# Mutating a nanobody against the ribosome hibernation factor Hpf

The starting design was a 112-residue nanobody with no reliably modelled position on its target, the ribosome hibernation promoting factor Hpf from Oleiagrimonas sp. (possibly a single domain of it).

Target sequence: MQLNVTGHHIEVTESLRDYINSKFERLERHFDKVTSVNVILNVEKHDQKAEATLNLKGNKIFAEAINGDMYASIDALIDKLDRQICKHKEKITDHHRSEGGLKKQEQIEDQI

Starting nanobody: EVQLVESGGGLVQAGGSLRLSCVASGITISNRAMAWYRQPPGNERDWVATIKEEHPIYADSVKGRFTVSRDNAKNTLYLQMNSLEPEDTATYYCWDSEDKIWGQGTLVTVSS

All structures were computed, and every verdict on binding came from a prediction about the interface rather than a measurement. Residues are numbered sequentially along each chain, not by an antibody scheme. Each candidate was compared with the parent sequence, meaning the best design up to that point.

## CDR2 and the neighbouring CDR1

With lysine 52 to leucine and proline 56 to threonine, both in the nanobody's CDR2, the complex was predicted to be more loosely bound. The pair removed a positive charge and a backbone constraint, but neither parent nor candidate had a dependable pose from which to explain the loss.

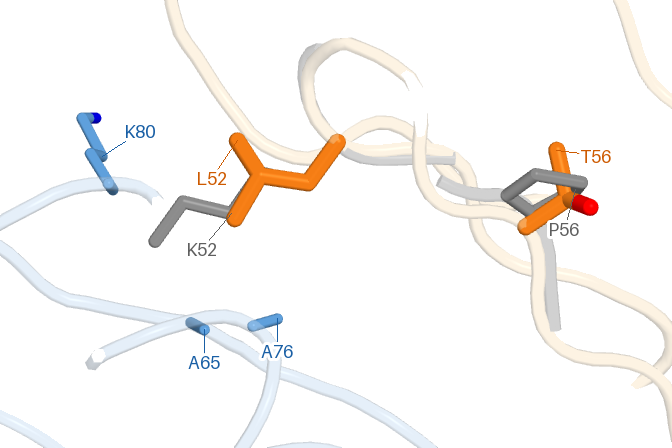
Lysine 52 to leucine and proline 56 to threonine near target Ala65, Ala76 and Lys80, with the old binder laid onto the new pose, old side chains in gray, new ones in orange and target residues in blue. Here and below, any dashes link polar atoms that lie close in one sampled model; a bond that most other predictions lack is treated as absent in the text.

Once isoleucine 57 to phenylalanine was made, the modelled interaction was undermined. An aromatic ring offers more surface for packing, but here it brought no settled pose.

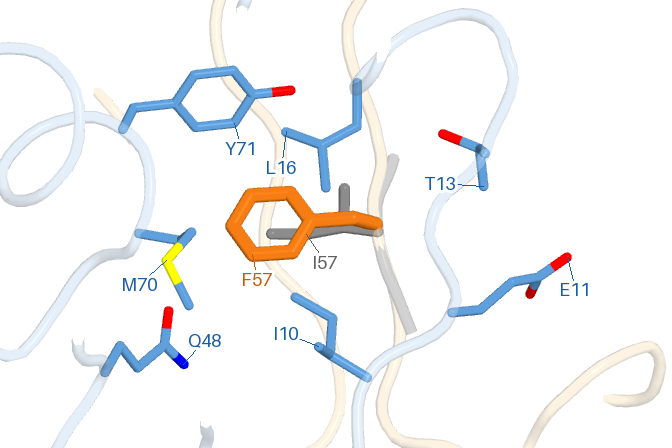
Isoleucine 57 to phenylalanine, with target Ile10, Leu16, Met70 and Tyr71.

As for asparagine 31 to threonine in CDR1 together with proline 56 to threonine, this candidate was expected to bind more loosely. Its placement remained uncertain, and the effects of the two mutations could not be separated.

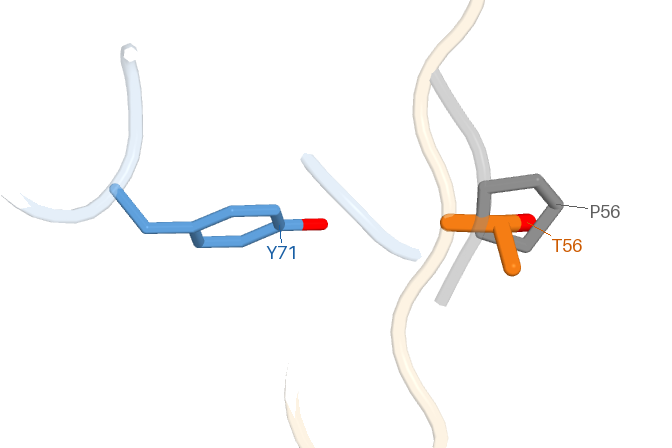
Proline 56 to threonine, with target Tyr71.

With isoleucine 57 to tryptophan, the computed complex seemed more loosely bound. This still larger ring also left the nanobody without a defined site, so no contact accounted for the result.

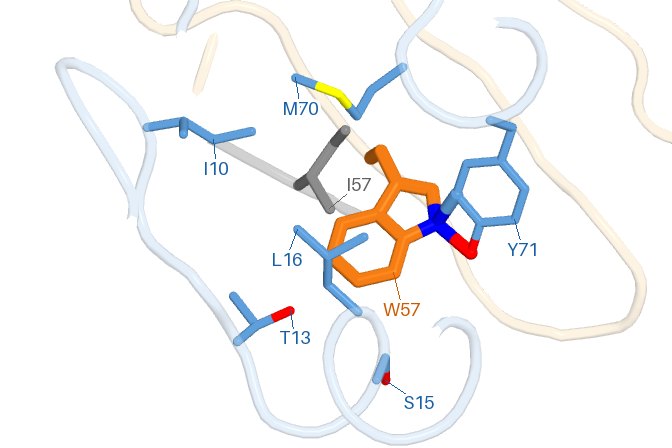
Isoleucine 57 to tryptophan, with target Ile10, Leu16, Met70 and Tyr71.

Once glutamate 54 to aspartate and proline 56 to threonine were made, the predicted interaction weakened, and the pose stayed unresolved. Every candidate carrying Thr56 had lost ground. That suggested the proline helped shape CDR2, although its replacement was never tested alone.

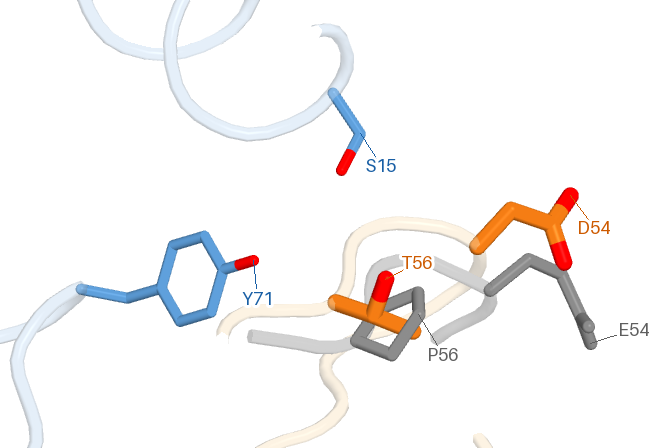
Glutamate 54 to aspartate and proline 56 to threonine, with target Ser15 and Tyr71.

The candidate with threonine 50 to proline and isoleucine 57 to asparagine was predicted to bind more loosely. Proline removes a backbone hydrogen-bond donor and asparagine makes a hydrophobic position polar, but without a trustworthy pose neither could be blamed.

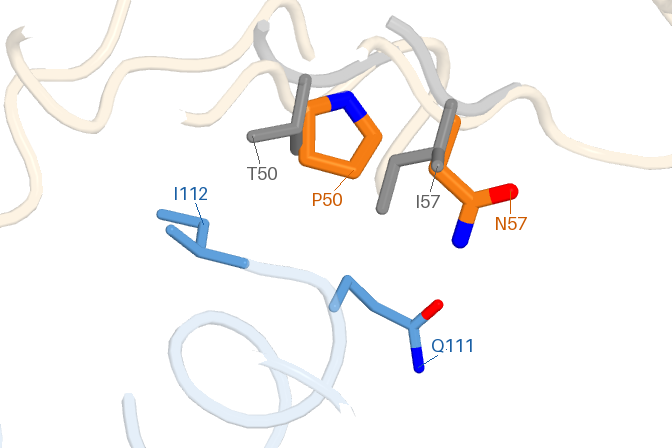
Threonine 50 to proline and isoleucine 57 to asparagine near target Gln111 and Ile112, with the old binder laid onto the new pose.

With isoleucine 57 to leucine, the modelled complex seemed about as tightly bound as before. The swap preserved size and hydrophobicity, and the placement was still undetermined. The starting design remained the parent sequence.

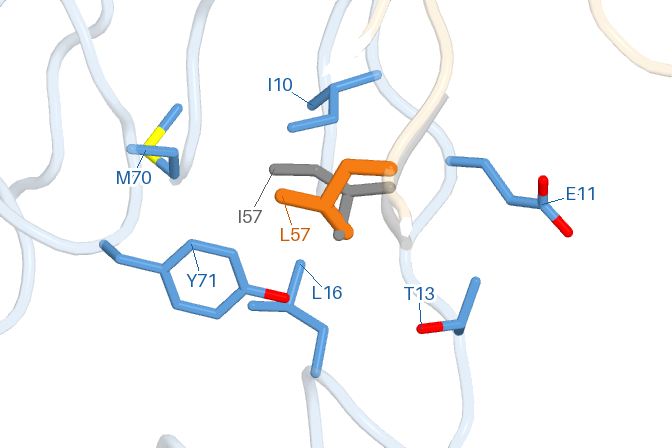
Isoleucine 57 to leucine, with target Ile10, Leu16, Met70 and Tyr71.

Once histidine 55 to methionine was made, the predicted interaction was strengthened, and a credible pose emerged. The nanobody's Met55 packed against target Ser15, Tyr19 and Tyr71, all in helices, while its backbone hydrogen-bonded to Tyr71. A flexible, nonpolar side chain probably fitted against those tyrosine rings better than polar histidine could. This candidate became the parent sequence.

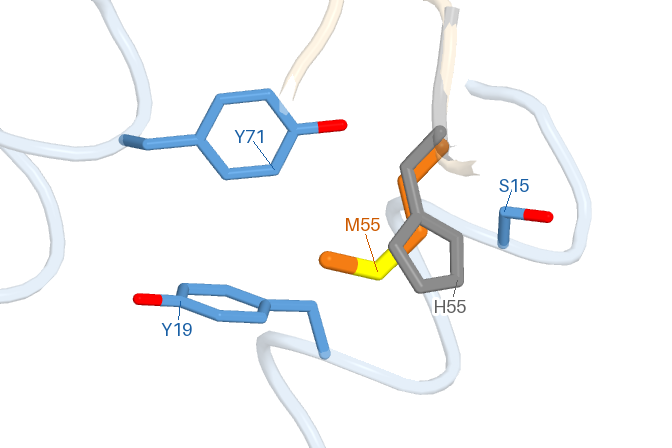
Histidine 55 to methionine, with target Ser15, Tyr19 and Tyr71.

As for tyrosine 58 to lysine, the candidate was computed to bind far more tightly. The nanobody's Tyr58 had made a backbone-to-backbone hydrogen bond with Glu11, in a target loop. Lys58 kept that bond and also packed on Glu11, where its positive charge plausibly suited the acidic side chain.

Elsewhere, nanobody Met55 gained packing on target Leu16. Nanobody Lys52 lost a salt bridge with target Asp75, and Asp60 lost a hydrogen bond to the target's Glu11 backbone, so neither seemed essential. Lys58 was carried forward alongside Met55.

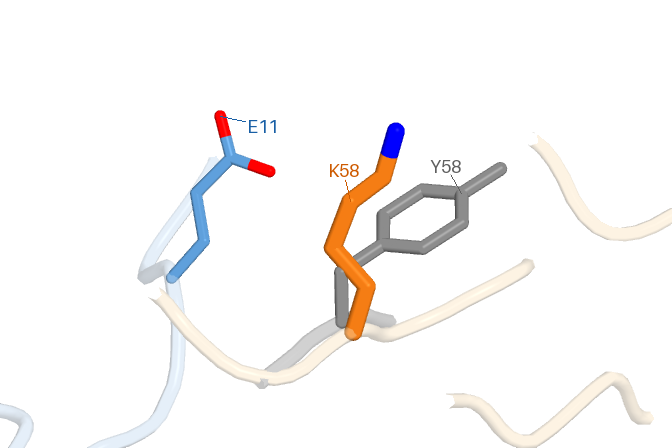
Tyrosine 58 to lysine, with target Glu11.

## CDR2 and the nanobody's CDR3

With lysine 52 to alanine and isoleucine 57 to threonine, the predicted complex was far more loosely bound. In the parent sequence, Lys52 had rested on target Tyr71, and Ile57 on a hydrophobic patch of target Ile10, Leu16, Met70 and Tyr71. The candidate no longer docked reliably. Both replacements offered less nonpolar surface, a likely cause, though their shares were unknown.

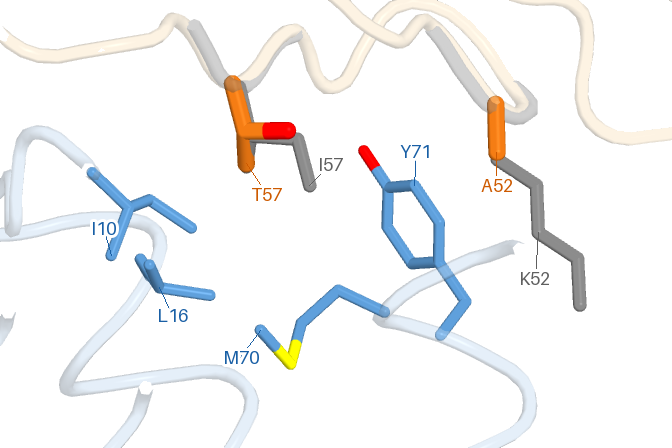
Lysine 52 to alanine and isoleucine 57 to threonine, laid onto the earlier design's pose beside target Ile10, Leu16, Met70 and Tyr71.

Once lysine 58 to proline and, in CDR3, tryptophan 95 to proline were made, the modelled interaction was severely undermined and the pose dissolved. Nanobody Lys58 had held target Glu11 through packing and a backbone hydrogen bond, while Trp95 had lain against target Gly68. Proline can neither donate a backbone hydrogen bond nor supply a broad ring face, so either mutation could have been responsible.

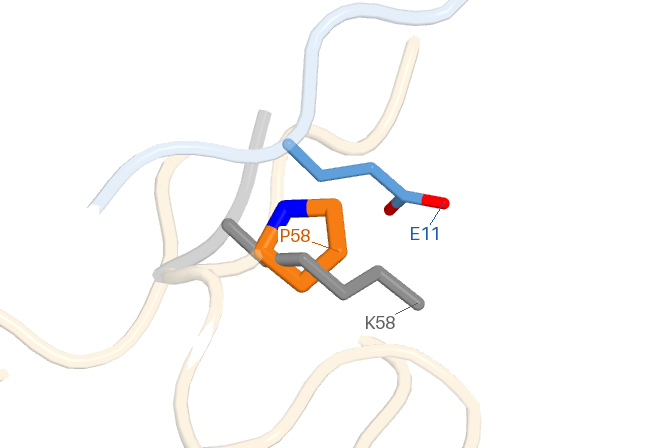
Lysine 58 to proline, laid onto the earlier design's pose beside target Glu11.

The candidate combining threonine 50 to aspartate with isoleucine 51 to asparagine was expected to bind far more loosely. Nanobody Thr50 had packed on target Tyr71, which Ile51 only grazed, and no reliable pose survived. A charge against that ring may have been unfavorable, or a polar residue at 51 may have unsettled the base of CDR2.

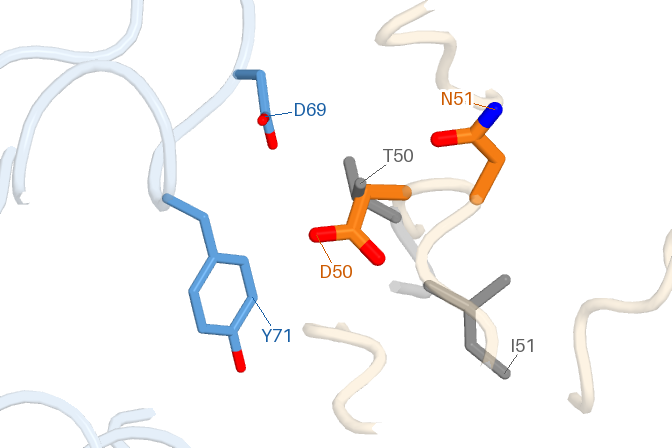
Threonine 50 to aspartate and isoleucine 51 to asparagine, with target Asp69 and Tyr71.

With lysine 52 to leucine and isoleucine 57 to tryptophan, the computed complex seemed much more loosely bound. The parent's packing on target Tyr71 and the surrounding patch gave way to an uncertain placement. Both new residues were hydrophobic, which suggested that shape or the lysine's charge mattered as well as nonpolar surface.

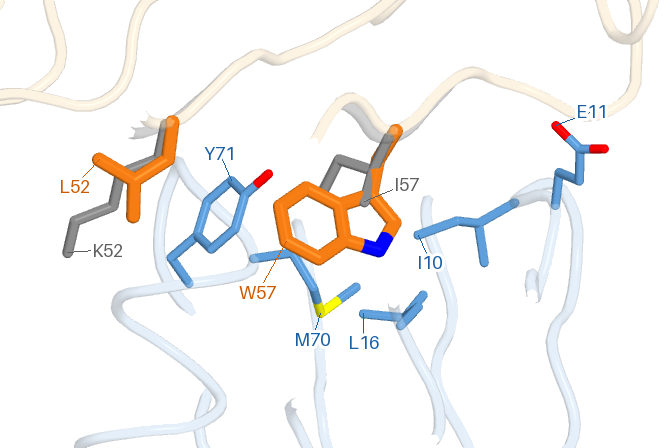
Lysine 52 to leucine and isoleucine 57 to tryptophan, laid onto the earlier design's pose beside target Ile10, Leu16, Met70 and Tyr71.

## The flanks of CDR2 and the adjoining CDR1

Once isoleucine 51 to methionine was made, the predicted interaction weakened. Nanobody Ile51 had brushed target Tyr71, whereas Met51 made no lasting contact. Nanobody Asp60 regained its hydrogen bond to the target's Glu11 backbone, but Met55 came off target Leu16. Position 51 therefore appeared to act indirectly, perhaps by supporting the loop.

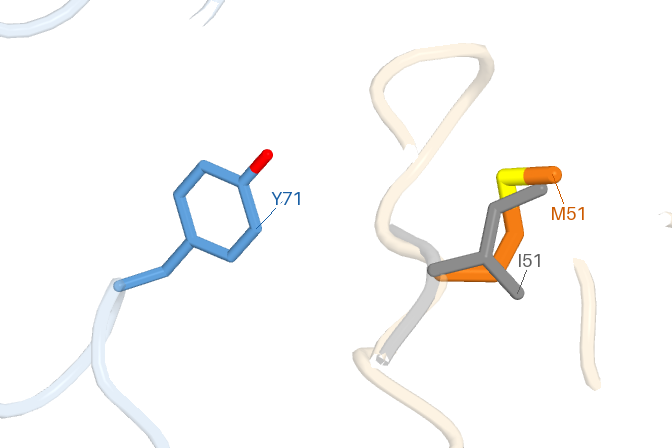
Isoleucine 51 to methionine, with target Tyr71.

As for alanine 59 to serine, the candidate was predicted to bind more tightly. Old and new residues alike only skimmed target His9, Ile10 and Glu11. The backbone of nanobody Thr50 gained a hydrogen bond to target Tyr71, while Asp60 and Lys63 lost their packing on target Ile10 and Glu11, respectively. These shifts did not clearly explain the gain. Ser59 joined the parent sequence.

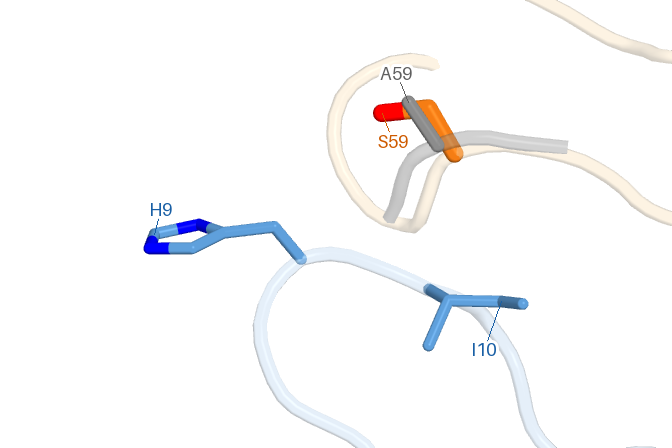
Alanine 59 to serine, with target His9 and Ile10.

With methionine 34 to isoleucine in CDR1 and isoleucine 57 to phenylalanine, the modelled complex seemed far more loosely bound. Nanobody residue 34 had no persistent target contact in either form, and Phe57 covered the same target residues as Ile57: Ile10, Leu16, Met70 and Tyr71. Nanobody Thr50 lost its backbone hydrogen bond to target Tyr71, and Lys63 returned to target Glu11. Such modest changes explained little of so large a drop. Position 34 usually faces a nanobody's core, so an internal disturbance was possible.

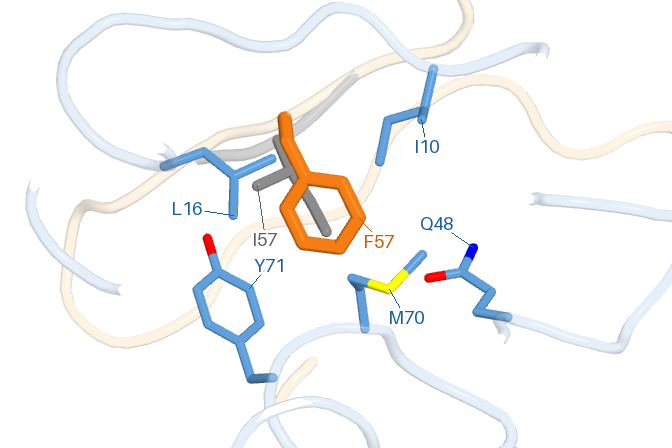
Isoleucine 57 to phenylalanine, with target Ile10, Leu16, Met70 and Tyr71.

Once glutamate 54 to proline and isoleucine 57 to phenylalanine were made, the predicted interaction was strengthened. Neither Glu54 nor Pro54 steadily touched the target, but Phe57 now reached target Tyr19 and Ile74 as well as the earlier patch. Nanobody Glu53 also hydrogen-bonded to target Tyr19 and packed on it and Tyr71. In exchange, nanobody Thr50 lost its backbone hydrogen bond to target Tyr71, Met55 its packing on that residue, and Lys58 its packing on target Glu11.

Phe57 had appeared in two losing candidates, so the ring alone was an unlikely explanation. Proline may have stiffened CDR2 in a shape that seated it better, but Pro54 was never tested by itself. Both mutations were carried forward.

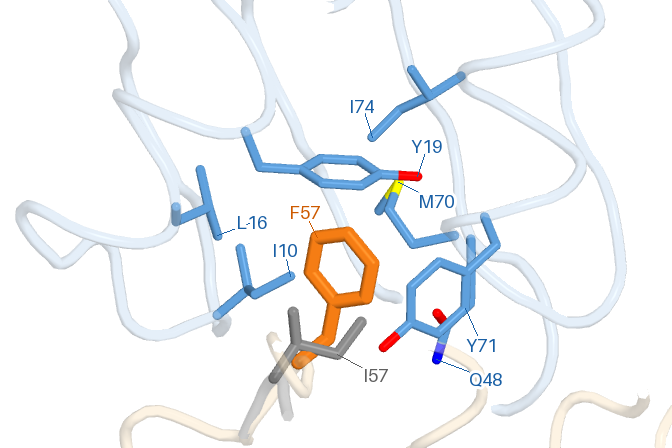
Isoleucine 57 to phenylalanine, with target Ile10, Leu16, Tyr19, Met70, Tyr71 and Ile74.

The candidate with serine 59 to threonine was computed to bind far more loosely. Where Ser59 had only skimmed the target loop, Thr59 hydrogen-bonded to the backbone of target His9, and nanobody Pro54 gained packing on target Tyr19. However, nanobody Glu53 lost its hydrogen bond to target Tyr19 and its packing on both tyrosines. The added methyl group may have shifted CDR2, costing more than the new bond was worth.

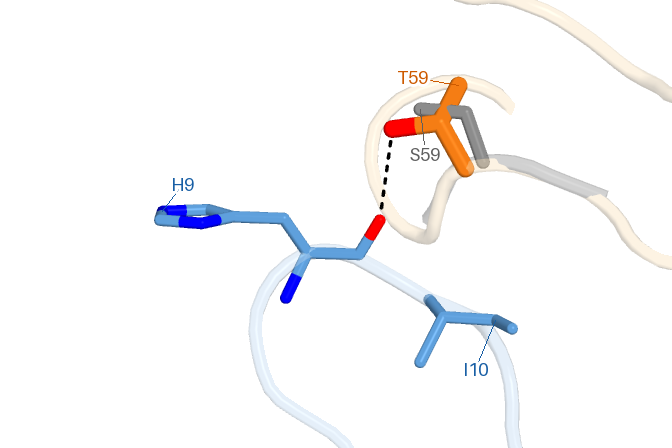
Serine 59 to threonine, with target His9 and Ile10.

With alanine 33 to glycine in CDR1, the predicted complex was far more loosely bound. Nanobody Ala33 had packed on Asp69, in a target strand, and the glycine candidate had no dependable pose. Losing the methyl group probably removed a close contact, made CDR1 more flexible, or both.

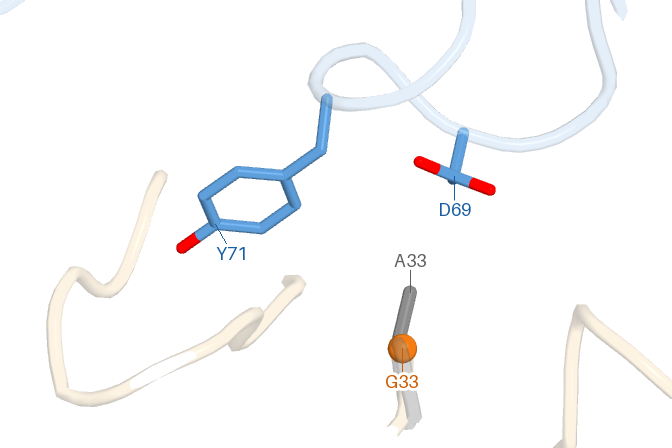
Alanine 33 to glycine, laid onto the earlier design's pose beside target Asp69 and Tyr71.

## The whole interface

The best design carried glutamate 54 to proline, histidine 55 to methionine, isoleucine 57 to phenylalanine, tyrosine 58 to lysine and alanine 59 to serine, all in CDR2. It was predicted to bind far more tightly than the start, through a confidently modelled interface.

Final nanobody: EVQLVESGGGLVQAGGSLRLSCVASGITISNRAMAWYRQPPGNERDWVATIKEPMPFKSDSVKGRFTVSRDNAKNTLYLQMNSLEPEDTATYYCWDSEDKIWGQGTLVTVSS

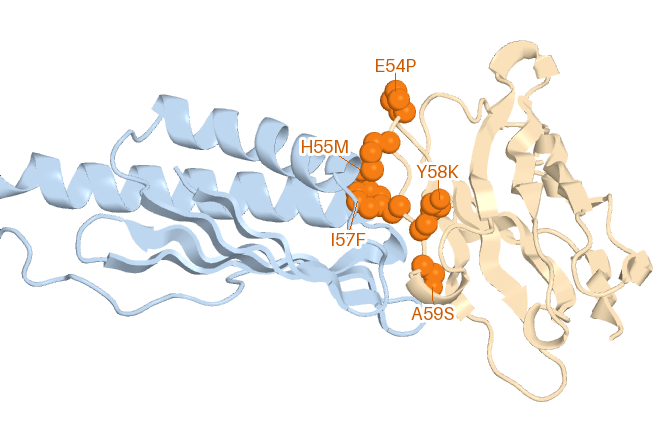
The whole final complex, with the target in pale blue, the nanobody in pale orange and side chains that differ from the start as orange spheres.

The predictions favored a CDR2 that covered the target's hydrophobic and aromatic patch of Ile10, Leu16, Tyr19, Met70, Tyr71 and Ile74. That meant flexible, nonpolar methionine at nanobody position 55 and a hydrophobic residue at 57, where phenylalanine came out ahead only alongside Pro54. Nanobody Thr50, Lys52 and Glu53 packed around target Tyr71, with Glu53 also hydrogen-bonding to target Tyr19. At position 58 the predictions favored lysine, which in the final model joined a backbone hydrogen bond with a salt bridge to target Glu11.

Unchanged residues completed the interface. Nanobody Ala33 and Ser97 met target Asp69, and Trp95 lay on target Gly68. In the framework, Trp47 packed on target Ile10, Val43 and Gln48, Asp60 on target His9 and Ile10, and Tyr37 and Trp102 on target His46, while Glu44 formed a salt bridge with target Lys45.

The predictions also favored keeping alanine at 33, isoleucine at 51 and a small serine at 59, and went against glycine, methionine and threonine at those respective positions. Tryptophan at 57 lost both alone and in a pair. Replacing Thr50, Lys52 or Pro56, or putting proline at 58 or 95, also looked best avoided, although that evidence came only from paired mutations.